Scientist: Our target, a cupin domain-containing protein from Archaea, offers a site where greasy side chains sit among charged ones, many of them on loops. How does a nanobody cover the nonpolar surface while satisfying the polar groups around it?

The target sequence is: MEDVVVVRKGESKKTINLGAGPIRLLAKSETLEGMTVEIEPGKGIPKVYSHEGEEIRIVLEGEIEVEVSGKKYLLKQGDVMWQKSKLLHKIRNPGKKKAVYFSVDIPPSLEW

The starting nanobody is: EVQLVESGGGLVQAGGSLRLSCVASGIIISKHVLAWYRQPPGNERDWVATIGGDETLYADSVKGRFTVSRDNAKNTLYLQMNSLEPEDTATYYCWDYKFDIWGQGTLVTVSS

Computed backbone of the complex, before any changes:
Amino acid sequence: MEDVVVVRKGESKKTINLGAGPIRLLAKSETLEGMTVEIEPGKGIPKVYSHEGEEIRIVLEGEIEVEVSGKKYLLKQGDVMWQKSKLLHKIRNPGKKKAVYFSVDIPPSLEW
Amino acid sequence: EVQLVESGGGLVQAGGSLRLSCVASGIIISKHVLAWYRQPPGNERDWVATIGGDETLYADSVKGRFTVSRDNAKNTLYLQMNSLEPEDTATYYCWDYKFDIWGQGTLVTVSS
Repeated sequence: MEDVVVVRKGESKKTINLGAGPIRLLAKSETLEGMTVEIEPGKGIPKVYSHEGEEIRIVLEGEIEVEVSGKKYLLKQGDVMWQKSKLLHKIRNPGKKKAVYFSVDIPPSLEW
Repeated sequence: EVQLVESGGGLVQAGGSLRLSCVASGIIISKHVLAWYRQPPGNERDWVATIGGDETLYADSVKGRFTVSRDNAKNTLYLQMNSLEPEDTATYYCWDYKFDIWGQGTLVTVSS
């Protein structure tokens, strides 16, 4: 892996789809992992596990609803959310247009 | 070591039913996001269904006919396939999101 990696808009190192839209894996190092997640209108990303660390996300398009430990937060374009990764969370798109957010996990949470 | 092993495939007449199993080791399936994919002969692997937590998602082509479920005591993921059509003929794979691990696949052939 090079010391510098550029991923152009719409591209990814790996794309995964769980049924709610593409999850684009962008970058991974020993210390962090970055991805964009696109969520179709009215759909949500299932998530049922926790892990050590922290994560930060910013909404690039549309809006997302993040439920963390039973509390719901509505994030609009440009809003940023940080959380400890031990807190279970669910993310969905409550709107009628696609939503996109960028997320960084510290440390990485996926094995790719 | 994480392993996923599918079974239950076979030859079935159109309109019939079949239940696929995916036995997991090295993970606790109730704490993971798991999916079924299928690869029709000569084609790309297609997403079929996802289960994570108490949420399930289905491809439009299988909604109402296929049901994904888990038996946590047996650490086993199931895909119940009803009203099978020849277009459902494919090798079916289970997949773990966190580890990006696939099973070996099980072949389902639906004859008319």

Colleague: Every structure and binding effect here is a computational prediction, with no experimental measurement behind it. Numbering is sequential along each chain, not by an antibody scheme. Replacements are always in the binder, and each step is compared with the template, the best design so far.

Scientist: With tyrosine 97 to aspartate and phenylalanine 99 to leucine, is the binder predicted to become less sticky?

Colleague: Yes, much less. In the template, these CDR3 residues both touch the target: Tyr97 lies against its Ile16, Leu18, Ile23 and Leu110, and Phe99 against its Glu111. The variant has no reliable pose. Putting a charge into that nonpolar patch is plausibly costly, though the two effects cannot be separated. The template stays.

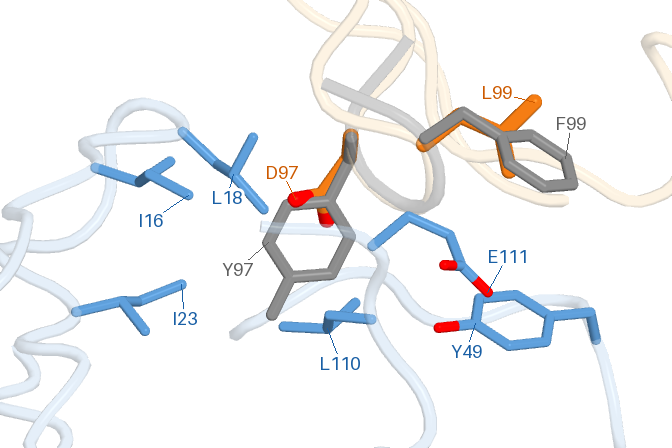
Tyrosine 97 to aspartate and phenylalanine 99 to leucine, overlaid on the earlier pose, with old side chains gray, new ones orange, and target residues including Leu18, Leu110 and Glu111 blue. In every panel, a dashed line is a polar contact in that particular model; some don't hold up in repeat predictions, and the text doesn't count them.

Scientist: What do lysine 31 to phenylalanine and valine 33 to isoleucine, both in CDR1, do to the strength of the complex?

Colleague: They strengthen it in the prediction. Lys31 only grazes the target's Tyr49, whereas Phe31 rests against it. Ile33 keeps valine's contact with target Leu18 and trades Pro46 for Val48. Added nonpolar contact may explain the gain, from either replacement or both. Both enter the template.

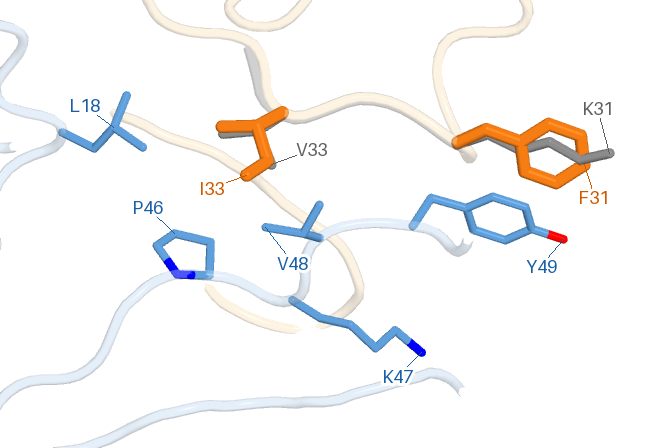
Valine 33 to isoleucine and lysine 31 to phenylalanine, beside target Leu18, Pro46, Val48 and Tyr49.

Scientist: True or false: the leucine 57 to tyrosine variant is predicted to bind less tightly than the template.

Colleague: False; it is predicted to bind more tightly. This CDR2 position still covers the target's Gly19 and Pro46, but tyrosine also reaches Lys43 and hydrogen-bonds to the Gly44 backbone. A ring with a polar tip seems to suit this loop surface. Elsewhere, binder Tyr97 trades target Ile16 for Trp112, and binder Tyr37 loses a hydrogen bond to the target's Asn17 backbone. Tyr57 is carried forward.

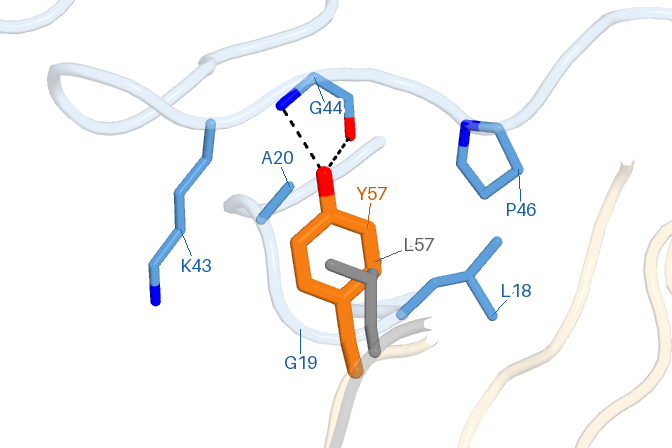
Leucine 57 to tyrosine, with target Gly19, Lys43, Gly44 and Pro46.

Scientist: Say we engineer in glycine 53 to leucine, phenylalanine 99 to valine and aspartate 100 to glycine. Gain, loss, or no real change?

Colleague: A predicted gain, which the replaced residues' contacts do not explain. Position 53 has no lasting contact before or after, Val99 largely lets go of target Glu111, and Gly100 gives up a salt bridge to target Lys14. The binder may settle differently: its framework Tyr37 meets target Ile16 and regains the Asn17 bond, and its Trp47 bonds to the Leu18 backbone. Meanwhile, binder Tyr57 retains only target Pro46. All three join the template.

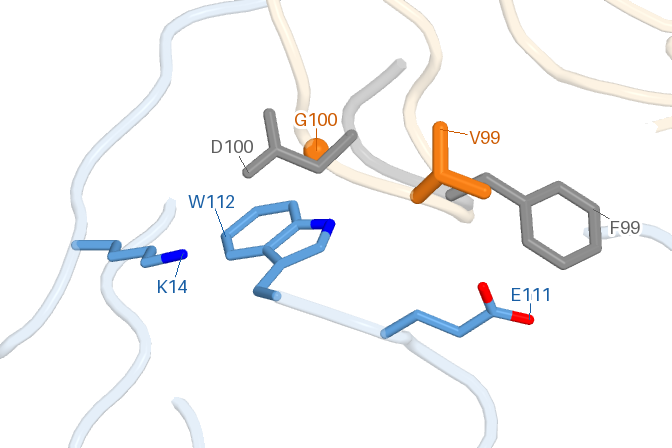
Aspartate 100 to glycine and phenylalanine 99 to valine, near target Lys14, Glu111 and Trp112.

Scientist: Do glutamate 55 to lysine and glycine 100 to alanine make the binder less sticky?

Colleague: Yes, far less in the prediction. The template's Glu55, in CDR2, touches target Pro46, hydrogen-bonds to the Lys47 backbone and forms a salt bridge with Lys90. No convincing pose emerges for the variant. Lysine facing lysine suggests repulsion, but Ala100 could also contribute. Neither is kept.

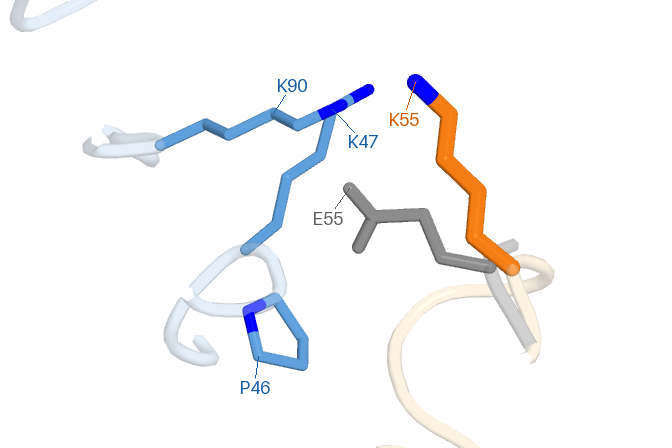
Glutamate 55 to lysine, overlaid on the earlier pose by target Pro46, Lys47 and Lys90.

Scientist: How do glutamate 55 to aspartate, tyrosine 57 to asparagine and tyrosine 97 to leucine affect the complex?

Colleague: They are predicted to weaken it greatly. Asp55 preserves glutamate's contacts, but Asn57 only brushes target Pro46. Leu97 keeps target Leu110 and picks up Ile16 while losing Leu18 and Trp112. The missing rings look like the likelier cause, and the template holds.

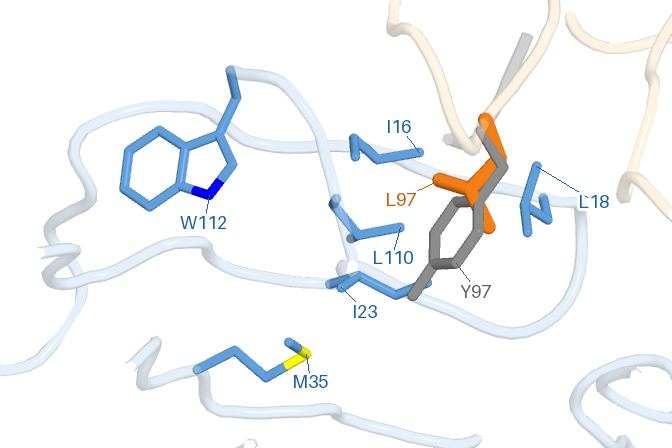
Tyrosine 97 to leucine, among target Ile16, Leu18, Leu110 and Trp112.

Scientist: True or false: phenylalanine 31 to tyrosine, alanine 35 to serine and glycine 52 to arginine loosen binding.

Colleague: True; predicted binding is much looser, with no dependable pose. In this template, the three original residues only skim the target's Tyr49, Leu18 and Pro46, respectively. Arginine might crowd the Pro46 loop or repel its lysine, but the contacts identify no culprit. All are dropped.

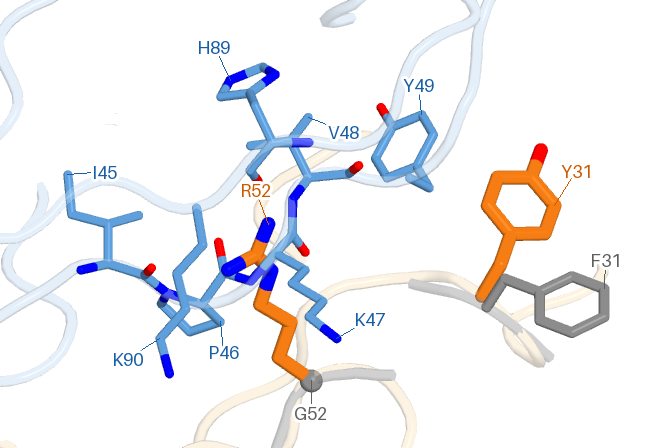
Glycine 52 to arginine and phenylalanine 31 to tyrosine, overlaid on the earlier pose near target Pro46, Lys47, Tyr49 and Lys90.

Scientist: Suppose we make glutamate 55 to aspartate alone. Gain, loss, or no real change?

Colleague: No real change is predicted. The shorter acid loses target Pro46 but keeps the Lys47 backbone bond and the Lys90 salt bridge, while binder Thr50 picks up Pro46. Charge appears to matter more than length here, which points to the tyrosine replacements in the earlier combination with Asp55. The template keeps Glu55.

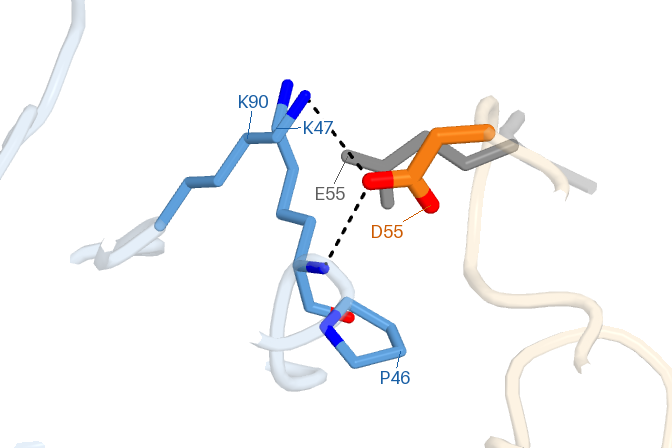
Glutamate 55 to aspartate, with target Pro46, Lys47 and Lys90.

Scientist: With glycine 52 to asparagine, tyrosine 57 to tryptophan and tyrosine 97 to asparagine, does stickiness fall?

Colleague: Yes, it is computed to fall sharply, and the variant finds no trustworthy pose. Asparagine is small and polar where Tyr97 covers target Leu18, Leu110 and Trp112. The other replacements add bulk near target Pro46. Any of these could hurt, and none is retained.

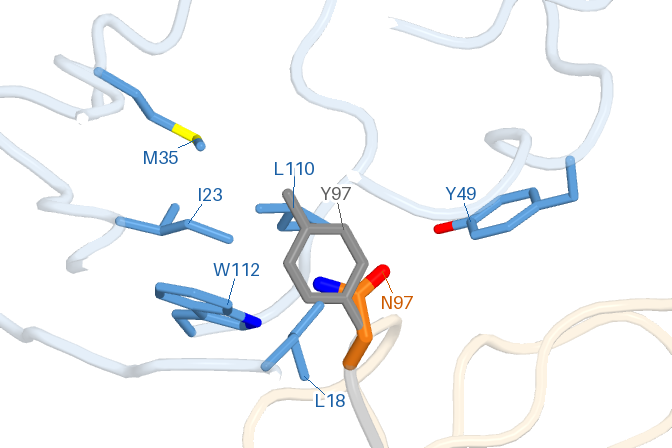
Tyrosine 97 to asparagine, overlaid on the earlier pose among target Leu18, Leu110 and Trp112.

Scientist: What do glycine 52 to lysine, tyrosine 57 to phenylalanine and valine 99 to tyrosine do to the complex?

Colleague: They weaken it greatly in the prediction, and the binder adopts a different pose. Lys52 touches target Gly19 and bonds to the Gly44 backbone, Phe57 moves from target Pro46 to Asn17 and Gly19, and Tyr99 finds no steady partner. Position 52 may lack room for a side chain, although it is never changed alone. The template stands.

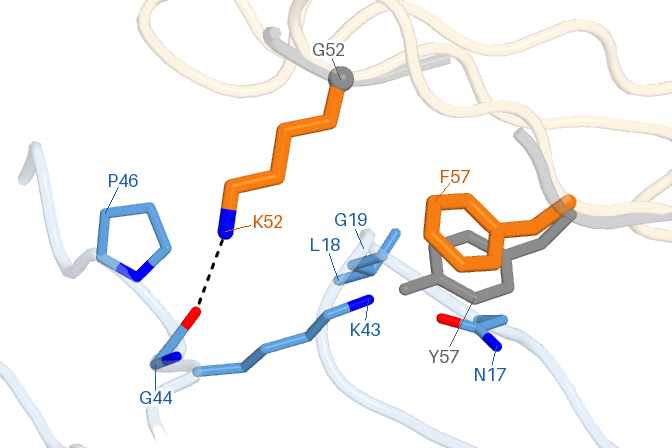
Tyrosine 57 to phenylalanine and glycine 52 to lysine, with the old binder overlaid on the new pose near target Asn17, Gly19, Gly44 and Pro46.

Scientist: True or false: the variant with isoleucine 33 to threonine and valine 99 to asparagine binds less tightly.

Colleague: True, far less tightly by prediction. The template's Ile33 spans target Leu18 and Pro46; threonine keeps Pro46 and bonds to the Lys47 backbone, but leaves Leu18. Binder Tyr37 and Trp47 also lose their backbone bonds to the target. Position 99 makes little contact either way, so I suspect the lost nonpolar cover at 33. Neither replacement stays.

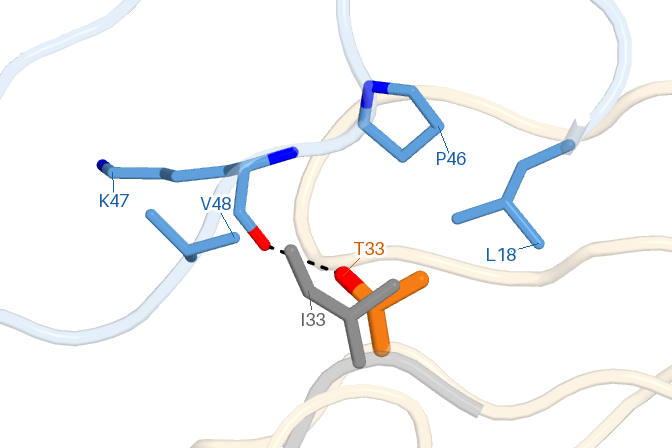
Isoleucine 33 to threonine, beside target Leu18, Pro46 and Lys47.

Scientist: Say we introduce glycine 100 to arginine. Gain, loss, or no real change?

Colleague: A large predicted loss. Glycine hardly touches target Trp112; arginine lies against Glu111, but without a salt bridge. Binder Trp95 and Tyr97 both lose Trp112, so the long side chain probably disturbs how CDR3 meets the target's tail. Gly100 remains.

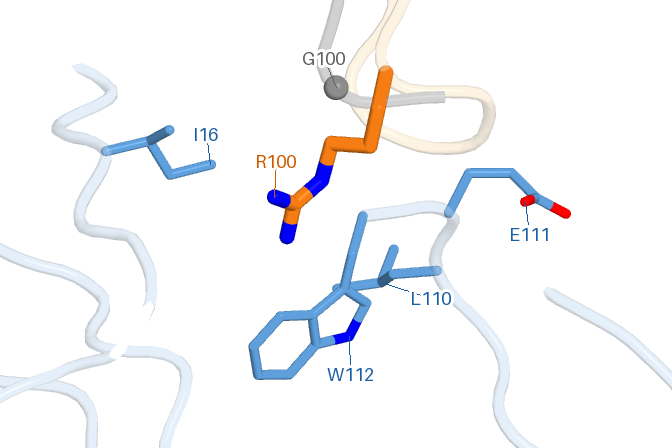
Glycine 100 to arginine, near target Leu110, Glu111 and Trp112.

Scientist: Is the binder less sticky with aspartate 54 to threonine and lysine 98 to threonine?

Colleague: Yes, much less in the model, which gives no credible pose. In the template, Asp54 pairs with target Lys47. Lys98 rests on target Tyr49 and holds Glu111 through both a salt bridge and a backbone-to-backbone hydrogen bond. Threonine can form neither charge pair, a plausible cause, though each one's share is unknown. The template is unchanged.

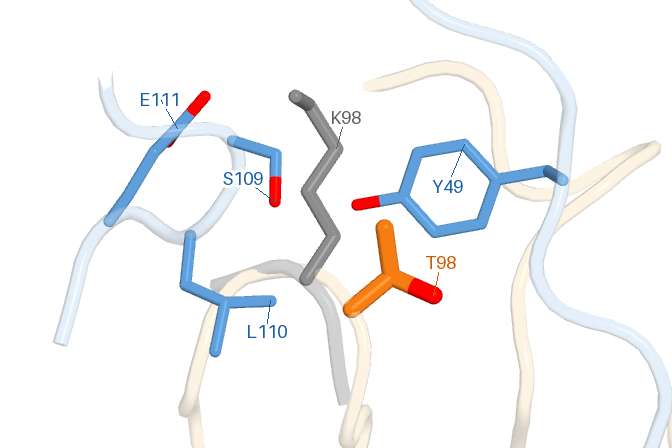
Lysine 98 to threonine, overlaid on the earlier pose by target Tyr49 and Glu111.

Scientist: What happens to the complex with threonine 50 to leucine and tyrosine 97 to isoleucine?

Colleague: It is predicted to weaken severely, with no well-defined pose. Thr50, in CDR2, touches target Leu18 and hydrogen-bonds to its backbone. Leucine has no hydroxyl for such a bond, and isoleucine lacks the reach of Tyr97. Either loss could matter, and both replacements are set aside.

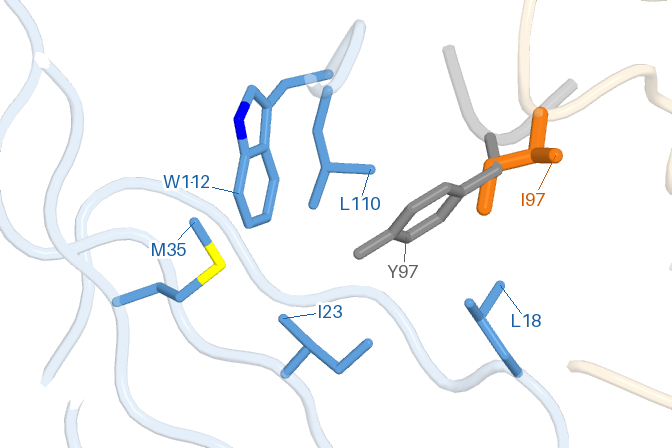
Tyrosine 97 to isoleucine, among target Leu18, Ile23, Leu110 and Trp112.

Scientist: True or false: combining isoleucine 33 to threonine with tyrosine 97 to leucine loosens binding.

Colleague: True; predicted binding is much weaker, and the pose shifts. Thr33 again leaves target Leu18, this time bonding to the Pro46 backbone. Leu97 keeps target Leu18 and Leu110 but loses Trp112. Binder Tyr37 and Trp47 lose their backbone bonds again, suggesting a similar slip. The template stays.

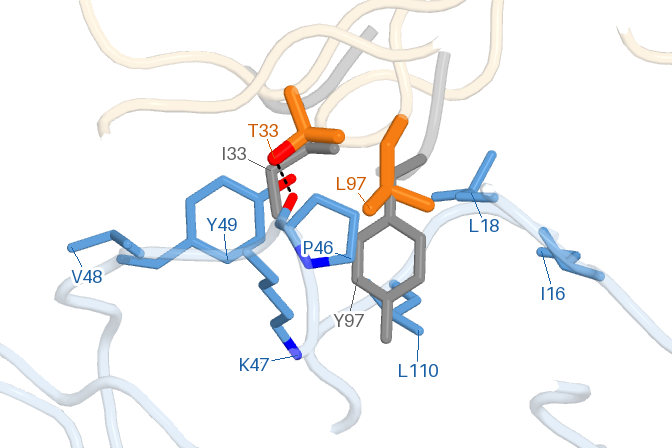
Tyrosine 97 to leucine and isoleucine 33 to threonine, with target Leu18, Pro46 and Leu110.

Scientist: Suppose we make tyrosine 97 to leucine alone. Gain, loss, or no real change?

Colleague: A large predicted loss. Leucine touches target Ile16 and Leu110 but gives up Leu18, along with the packing and hydrogen bond to Trp112. Binder Trp95 also loses Trp112, and binder Lys98 its salt bridge. Being nonpolar is apparently not enough: tyrosine seems to organize its neighbors' contacts too. Tyr97 stays.

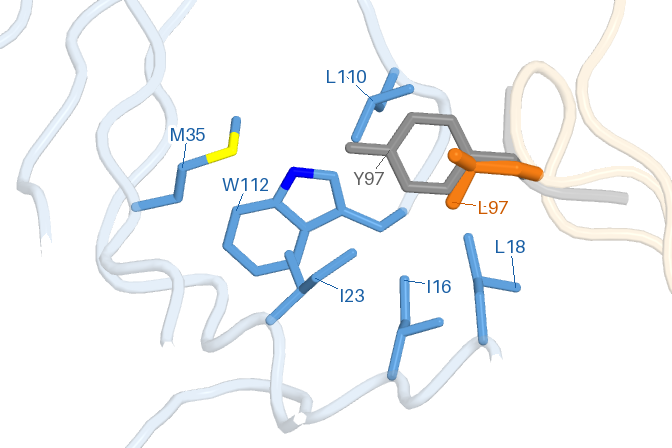
Tyrosine 97 to leucine, surrounded by target Ile16, Leu18, Leu110 and Trp112.

Scientist: Does leucine 53 to isoleucine make the binder less sticky?

Colleague: No, it is predicted to be about equally sticky. Leu53, in CDR2, has no lasting partner, while isoleucine touches target Leu88. That contact seems too peripheral to matter, and Leu53 is kept.

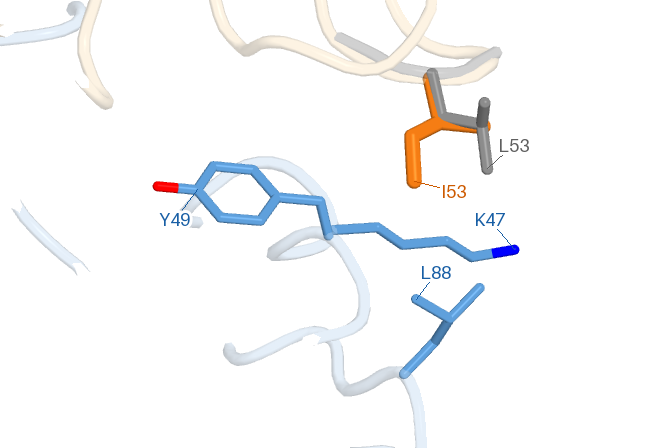
Leucine 53 to isoleucine, near target Lys47, Tyr49 and Leu88.

Scientist: Which design comes out best overall?

Colleague: The template from the fourth step, carrying Phe31, Ile33, Leu53, Tyr57, Val99 and Gly100. It is predicted to bind far better than the start, with a confidently modelled interface.

Its sequence is: EVQLVESGGGLVQAGGSLRLSCVASGIIISFHILAWYRQPPGNERDWVATIGLDETYYADSVKGRFTVSRDNAKNTLYLQMNSLEPEDTATYYCWDYKVGIWGQGTLVTVSS

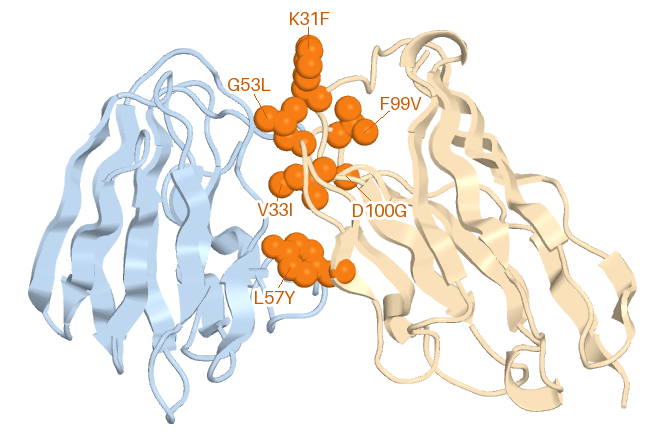
The whole final complex, with the target pale blue, the binder pale orange and side chains that differ from the start as orange spheres.

Scientist: So what does this target want from a binder?

Colleague: The predictions favor nonpolar cover around the target's Leu18, supplied by binder Ile33, Trp47, Trp95 and Tyr97, with binder Tyr37, Trp47 and Thr50 bonding to that loop's backbone. They favor tyrosine at 97 to reach the target's Trp112, and tyrosine over leucine at 57 beside its Pro46. Around the edge, they favor complementary charges: Asp54 and either acid at 55 facing the target's lysines, and Lys98 facing its Glu111. Position 53 accepts leucine or isoleucine.

The clearest things to avoid are leucine at 97 and arginine at 100, each predicted to be costly alone. Other smaller residues at 97, threonine at 33, side chains at 52 and loss of the charge pairs also look unfavorable, though that evidence comes only from combined replacements.